Binder substitutions against a pyridoxamine 5'-phosphate oxidase N-terminal domain-containing protein from Micromonosporaceae

Target sequence: MTTKRGARRGSPRRHRYRRLPQPDEQRPPDGHLTSRQPLSHEETQVTQPLHAEPLTSRQPGTPWSEAMERLGTADAYWLVTTGADARPHMVPVLAVLVDGTLHFATSGRSSKARNLAINPECVIAANAPSIDVVHGRATKVHRNDRLRDVAHAYAQKYDWHVTARDGALHDADGAPTAGPPPYDAYALTPTSAYGFATSEALSSTRWRRHDECDQ

Starting minibinder: MSYSLRYGDYEVKIEVEKDPDSDLYIVKLIRKFGGEKGPPVVTEFPPMTKSLASALAAVLAELFQAQFEKRFQ

A model of the two together, with the target as the first chain:
């Protein structure tokens, strides 16, 4: 009866997306994207290492590869995009790490997909166990071989089984909280990031590209 | 806009200010632990659109609130 709010968190093998972004999170607006996406021409870029810059004098900064590995272990993420007329949208997403790059999938009919088509700049943030905030650009993944890697990662991390074909991810039964299939997958190309320890040390690290100082 | 969270000796403020050098906005995360003395630790995010700054501030507030609740569950 009173299971402590149900699922034991961190139980990916026991939960088939029943604990996907909760309904108590921001509900996606009813965006309609009809559609046919443009031809794929982007290669998934290998994520360039960001330069770690400790913002406190108490500890050295965590190297970028370690920070990304840690971020990849979070159960859920906040995605921040901007809509038309500069309206902010803050929604939960599930994300996976593939070849050092964070990916997330969302219904092609979602407001997230519409926003990213207009402005690919976004923020992904999570708590695992530090609070991590990554600024970057989300670009759609079109190649089926890359989408198969993303699908495999989703199956491993969340027990969510989708099929890559025709430039998208497909699930015959749909995901209850992610909207209807098909799903577009996006790769996040980070431009800067921040990690905040929540311990007494208040340590923090900034990661950024060398060519973006003072940006 | 601002958010202010307090949990025991741990204080977090999140502020959004217009960047004087552009039409963009700066999110500041201001953290303090230990109660009383000494300066807060301030982190400024790079300038971004007003809408993104507002949403980032809200996300940070949600994440810090969740972390505080977890520590006392």
């Amino acid at each position: 009866m009173t299971t402590k709010r149900g699922a034991r968190r961190g139980s990916p093998r026991r939960h088939r997306y029943r604990r996907l972004p909760q309904p108590d999170e921001q509900r996606p607006p009813d965006g309609h994207l009809t559609s046919r996406q443009p031809l794929s021409h982007e290669e998934t870029q290998v994520t360039q290492p960001l330069h770690a810059e400790p913002l406190t004098s108490r500890q050295p900064g965590t190297p970028w590869s370690e920070a990304m590995e840690r971020l990849g272990t979070a159960d859920a993420y906040w995605l921040v995009t901007t809509g038309a007329d500069a309206r902010p949208h803050m929604v939960p997403v599930l994300a996976v790490l593939v070849d050092g790059t964070l990916h997330f999938a969302t219904s092609g009919r979602s407001s997230k997909a519409r926003n990213l088509a207009i402005n690919p700049e976004c923020v992904i943030a999570a708590n695992a166990p530090s609070i991590d905030v990554v600024h970057g650009r989300a670009t759609k993944v079109h190649r089926n071989d890359r989408l198969r890697d993303v699908a495999h990662a989703y199956a491993q991390k969340y027990d969510w089984h989708v099929t890559a074909r025709d430039g998208a991810l497909h699930d015959a039964d749909g995901a209850p909280t992610a909207g209807p299939p098909p799903y577009d997958a996006y790769a996040l190309t980070p431009t800067s990031a921040y990690g905040f320890a929540t311990s007494e040390a208040l340590s923090s690290t900034r990661w950024r590209r060398h060519d973006e100082c003072d940006q | 806009m601002s958010y202010s969270l307090r949990y025991g000796d741990y204080e977090v403020k999140i502020e959004v200010e217009k960047d004087p050098d552009s039409d963009l906005y700066i999110v500041k995360l201001i953290r303090k632990f230990g109660g009383e003395k000494g300066p807060p630790v301030v982190t400024e995010f790079p300038p971004m659109t007003k809408s993104l700054a507002s949403a980032l501030a809200a996300v940070l507030a949600e994440l810090f609130q969740a972390q505080f609740e977890k520590r006392f569950q």

All structures and changes in binding described here were computed, and none was measured.

1. S51Q/A58M changed the binder's helix, where S51 hydrogen-bonded to the backbone of target A86 and touched P88, and A58 met target M90. The modelled interaction got stronger, making this variant the running best. Q51 gave up the hydrogen bond and lay against A86 and P88, while M58 stayed on M90. The longer side chains may have covered this largely nonpolar patch better.

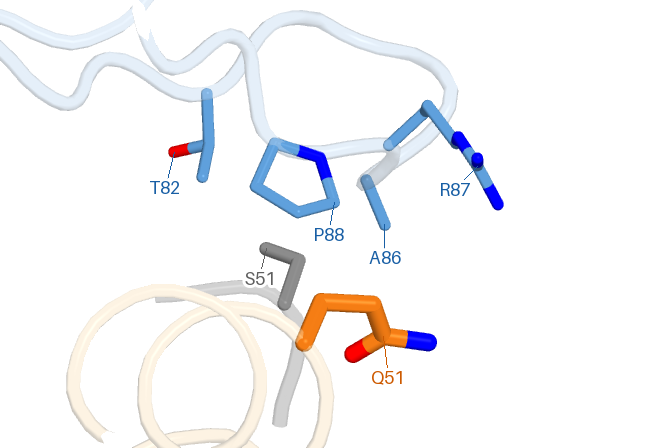
S51Q near target A86 and P88, with the old side chain gray, the new one orange and target residues blue. Each close-up shows one of several predicted models, with close polar atoms joined by dashes; a bond that most other predictions lack is treated as absent in the text.

2. L29F/Q67I replaced a third-strand leucine resting on target F196 and a helix glutamine hydrogen-bonded to target N127 and T198. The predicted loss was large, and the pair was dropped. No reliable complex emerged, so crowding at F196 and the loss of polar contacts remained only possible explanations.

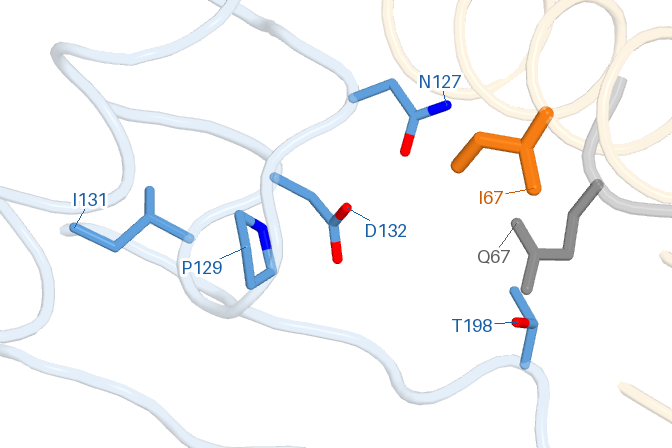
Q67I with target N127, I131 and T198.

3. R31V/F64L altered the third strand and the helix. R31 lay against target F196 and L202 and hydrogen-bonded to the backbone of A197 and L202, while F64 touched target I131. The variant was predicted to be strongly deleterious and was discarded. Its placement was uncertain, but valine cannot make arginine's side-chain hydrogen bonds, which may have mattered.

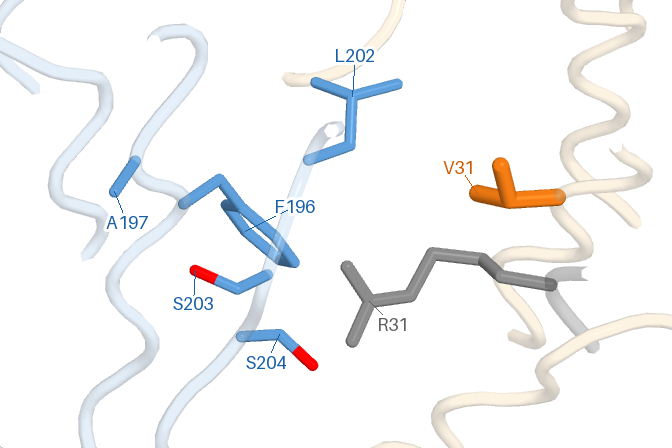
R31V with target F196, A197 and L202.

4. Y10T/L56S shortened a second-strand tyrosine touching target L202 and a helix leucine that grazed target V123, V133 and H135. The modelled interaction became much weaker, and neither substitution was kept. With no dependable binding mode, the cause was unclear, though losing nonpolar bulk could have harmed the interface or the binder's fold.

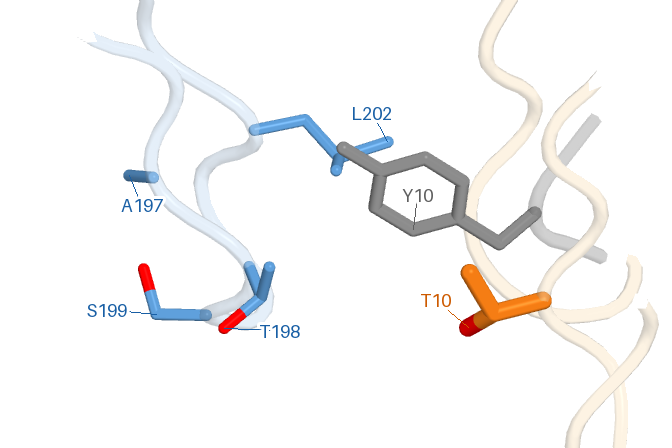
Y10T with target T198, S199 and L202.

5. F45L/P46E changed the loop before the binder's helix. F45 contacted target V133, Y194 and F196, and P46 leaned on Y194. A predicted gain made this the running best. L45 retained Y194 and F196, while E46 hydrogen-bonded to target S192 and, through its backbone, to Y194. The binder repositioned, and its R31 and T43 gained hydrogen bonds to target S204. Replacing proline frees a backbone NH, which may have helped the loop pair with the target's strand.

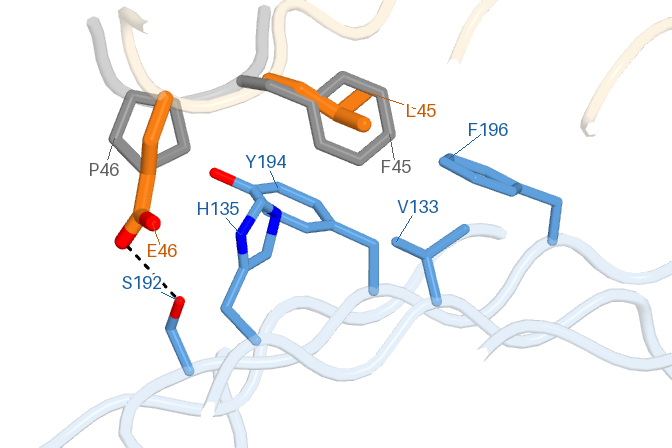
F45L/P46E with target V133, S192, Y194 and F196.

6. Q67N/E69L involved two helix positions: Q67 touched target N127 and hydrogen-bonded to T198, whereas E69 had no lasting contact. The pair was predicted to be neutral and was not adopted. In a shifted complex, N67 still touched T198 without the hydrogen bond, and L69 found no partner. That bond appeared dispensable.

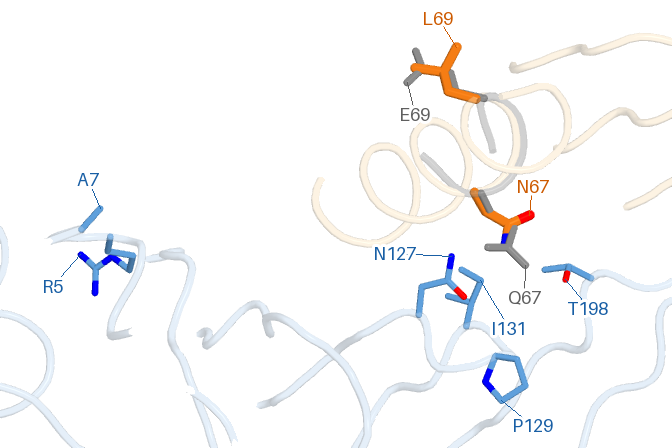
Q67N/E69L with target N127, I131 and T198.

7. G38A/Q67E paired a loop glycine that made no persistent contact with the same helix glutamine beside target N127 and T198. The modelled interaction strengthened, and both substitutions were carried forward. E67 hydrogen-bonded to N127 and stayed against T198, while A38 remained unengaged. As the binder moved, its Y10 bonded to the T198 backbone and its L60 reached target F196. The carboxylate may have suited the N127 amide, although alanine could also have steadied the loop.

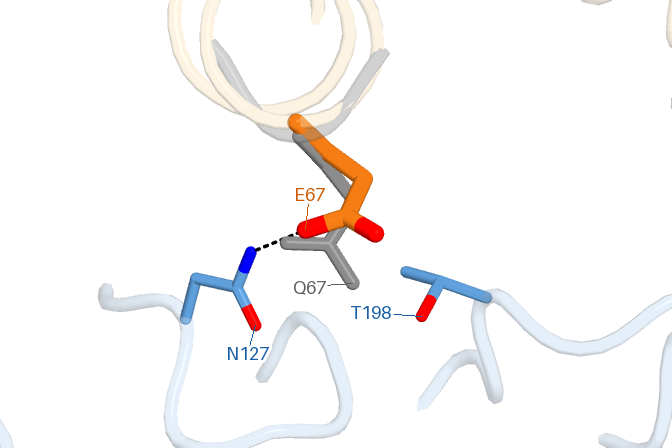
Q67E with target N127 and T198, the old binder laid onto the new pose.

8. F64H/F72Y made two helix aromatics more polar. F64 touched target I131, and F72 had no regular partner. Predicted binding was essentially unchanged, so the running best stood. H64 kept the I131 contact and Y72 gained none, while a shift took binder L52 off target V80. Either ring seemed adequate beside I131.

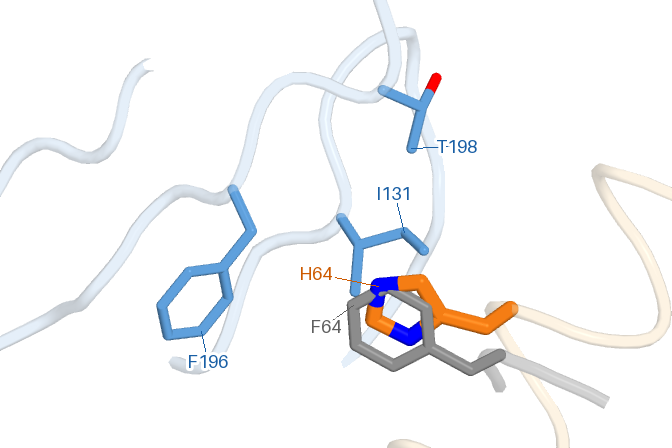
F64H with target I131, F196 and T198.

9. L52F/M58Y enlarged helix residues that met target V80 and M90, respectively. The predicted effect was neutral, and the variant was set aside. With the binder repositioned, F52 additionally reached target C122 and V123, and Y58 reached W78. This surface apparently had room for aromatics without rewarding them.

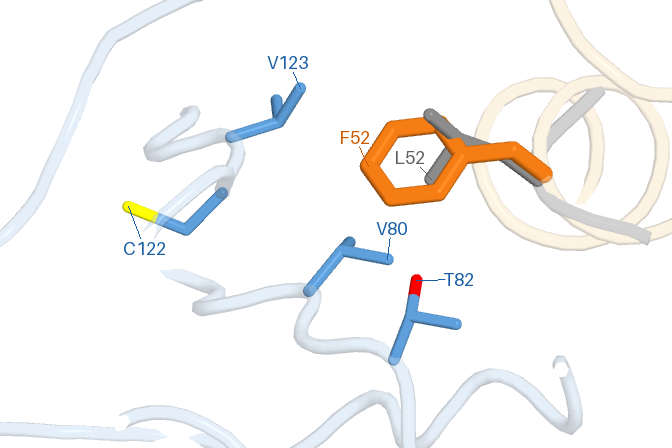
L52F with target V80, C122 and V123.

10. R6Y/Q65M replaced a first-strand arginine with no stable contact and a helix glutamine touching target H15. The modelled interaction was about as strong as before, and neither substitution was retained. In the altered pose, Y6 only brushed target K4, and M65 brushed G6 and A7. Such glancing contacts with the target's N-terminus probably offered little.

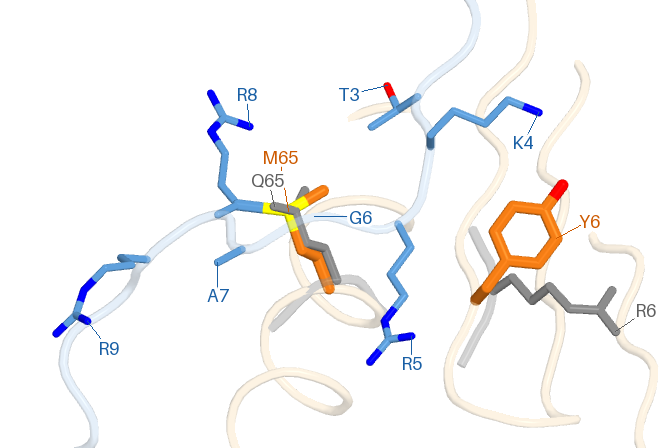
Q65M/R6Y with target K4, G6 and A7.

11. F33L/F72Y changed a third-strand phenylalanine lying against target E200 and L202, along with the unpartnered F72 in the helix. No appreciable change was predicted, leaving the running best in place. L33 kept E200 but lost L202, and Y72 again made no steady contact. Position 33 evidently tolerated a smaller hydrophobic residue.

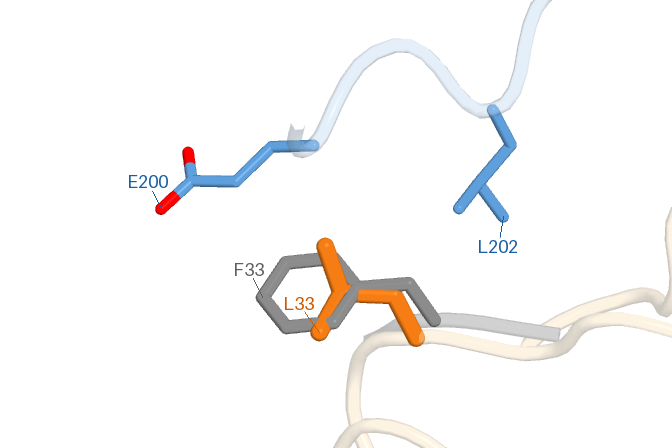
F33L with target E200 and L202.

12. Y10F/F64H removed the hydroxyl from Y10, which hydrogen-bonded to the target's T198 backbone and touched L202, and again replaced the ring beside target I131. This was predicted to be beneficial and became the running best. F10 settled against target S199, E200 and L202, and H64 stayed on I131. The shift brought binder V41 to target T56 and binder F68 and R71 against T198, but broke the hydrogen bonds from R31 to target S204 and from E46 to target S192. Because F64H had been neutral alongside F72Y, better seating of F10 was a plausible cause, though Y10F was never tested alone.

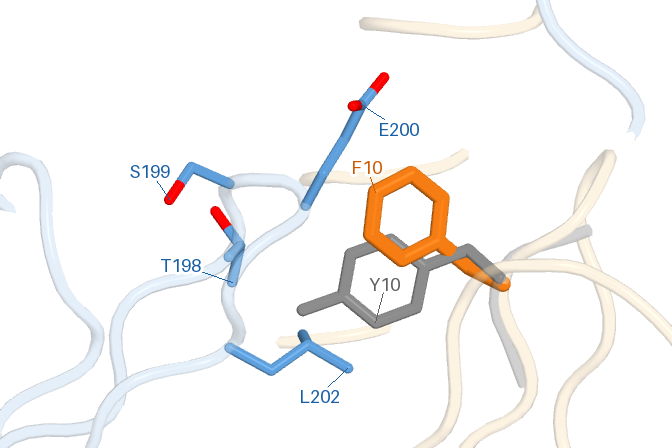
Y10F with target T198, S199, E200 and L202, the old binder laid onto the new pose.

13. R71M/Q73L changed the binder's C-terminal end. R71, in the helix, hydrogen-bonded to both the backbone and side chain of target T198, while Q73 had no consistent contact. A large predicted loss ruled the variant out. M71 still touched T198 but made no hydrogen bonds, and L73 stayed unengaged, suggesting that nonpolar contact could not replace the guanidinium group.

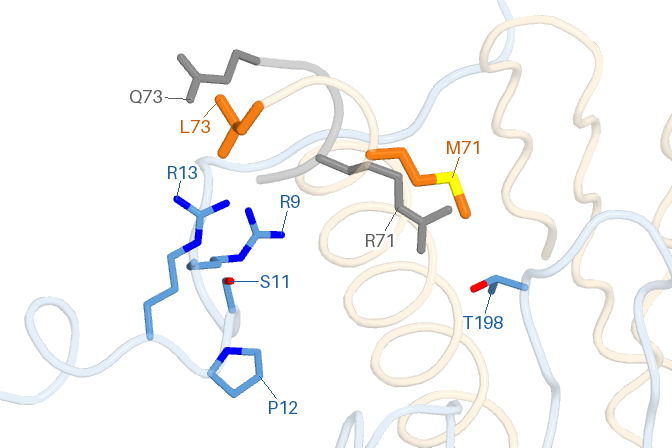
R71M/Q73L with target R9, R13 and T198.

14. D9E/R71W lengthened a loop aspartate with no steady partner and again replaced the arginine bonded to target T198. The modelled interaction weakened sharply, and the pair was rejected. E9 found no partner, and W71 touched T198 without hydrogen bonding. Binder F10 also lost target S199 and E200, and binder F68 lost T198. Together with variant 13, this implicated R71 in securing the target's loop.

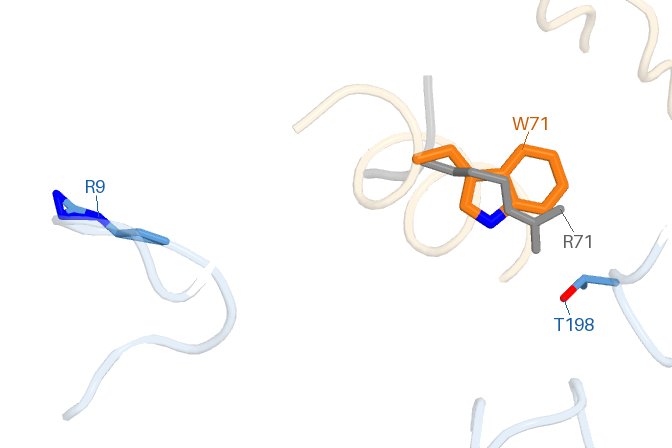
R71W with target R9 and T198.

15. L63V/Q73D shortened a helix leucine nestled among target W78, A125, A126 and I131, and put a charged side chain at the unengaged C-terminus. The variant was predicted to be highly deleterious and was not kept. V63 reached only I131, D73 made no lasting contact, and binder L45 lost target F196. Valine was probably too short to fill the hydrophobic pocket.

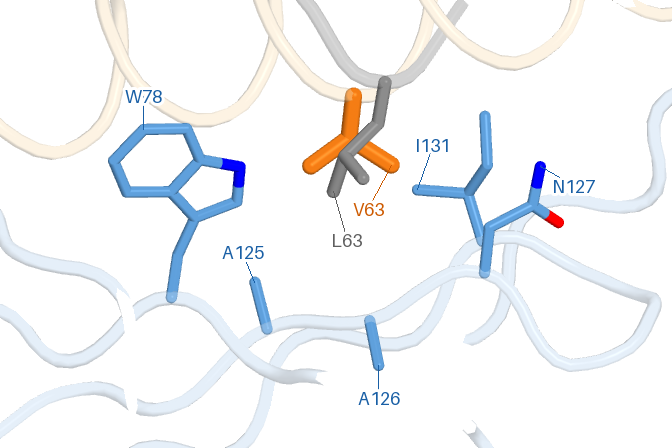
L63V with target W78, A125, A126 and I131.

16. L45D/V59G replaced the loop leucine against target Y194 and F196 and a helix valine against target W78 and M90. A steep predicted loss left the running best unchanged. D45 formed salt bridges with target R206 and R208, G59 scarcely reached M90, and the displaced binder lost the contacts of its T43 with target F196 and S204. The salt bridges apparently could not offset the lost hydrophobic contacts, and glycine may also have loosened the helix.

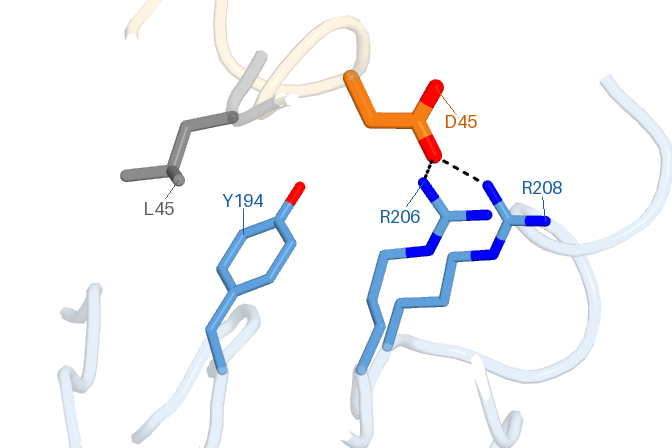
L45D with target Y194, R206 and R208, the old binder laid onto the new pose.

17. E67R/F68L changed neighboring helix residues that both touched target T198, with E67 also hydrogen-bonded to N127. The modelled interaction got far weaker, and the variant was discarded. R67 kept the N127 bond and added a salt bridge to target D132 and a hydrogen bond to the F196 backbone. However, L68 left the target, and binder L63 and H64 both lost target I131. The lost packing may have outweighed the new polar contacts, but the two substitutions could not be separated.

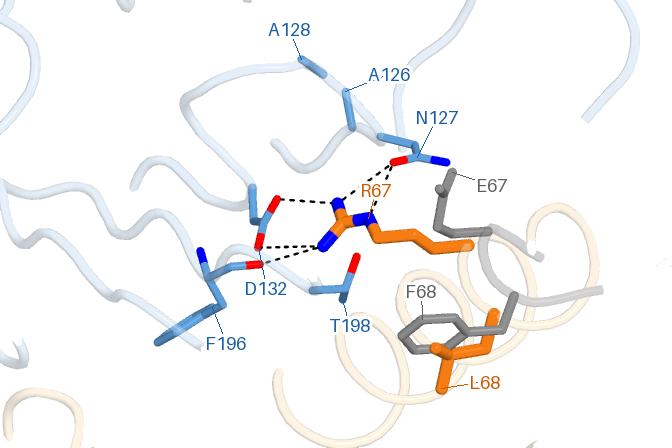
E67R/F68L with target N127, D132, F196 and T198.

The best design overall was variant 12, carrying Y10F/G38A/F45L/P46E/S51Q/A58M/F64H/Q67E. Its interface was confidently modelled, and it showed a large predicted gain over the start.

Final minibinder: MSYSLRYGDFEVKIEVEKDPDSDLYIVKLIRKFGGEKAPPVVTELEPMTKQLASALAMVLAELHQAEFEKRFQ

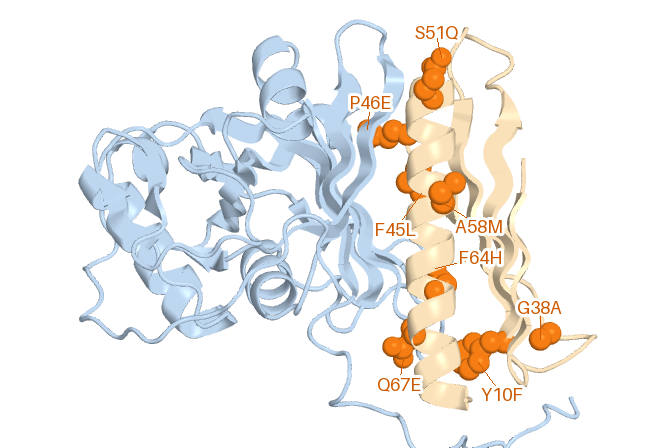
The final complex, with the target pale blue, the binder pale orange and side chains that differ from the start as orange spheres.

Although substitutions always came in pairs, the predictions favored hydrophobic coverage of the target's strands. Binder L63 filled the pocket at target W78, A125, A126 and I131, and binder V59 covered W78 and M90. Binder L29, L45 and L60 gathered around target F196, with L56 against V133. Longer side chains at binder positions 51 and 58 suited target P88 and M90.

At the target's loop from A197 to S203, the predictions favored binder arginines at 31 and 71 for hydrogen bonding and phenylalanines at 10 and 68 for packing. They also favored binder E67 beside target N127, and binder E46 with its backbone bonded to target Y194, although its carboxylate ended up near the like-charged target E212.

The changes to avoid, judging by the predicted losses, were shrinking the central hydrophobic residues, removing either arginine, and trading packing for salt bridges. Extra bulk at binder positions 52 and 58 and light contact with the target's N-terminus brought no predicted benefit.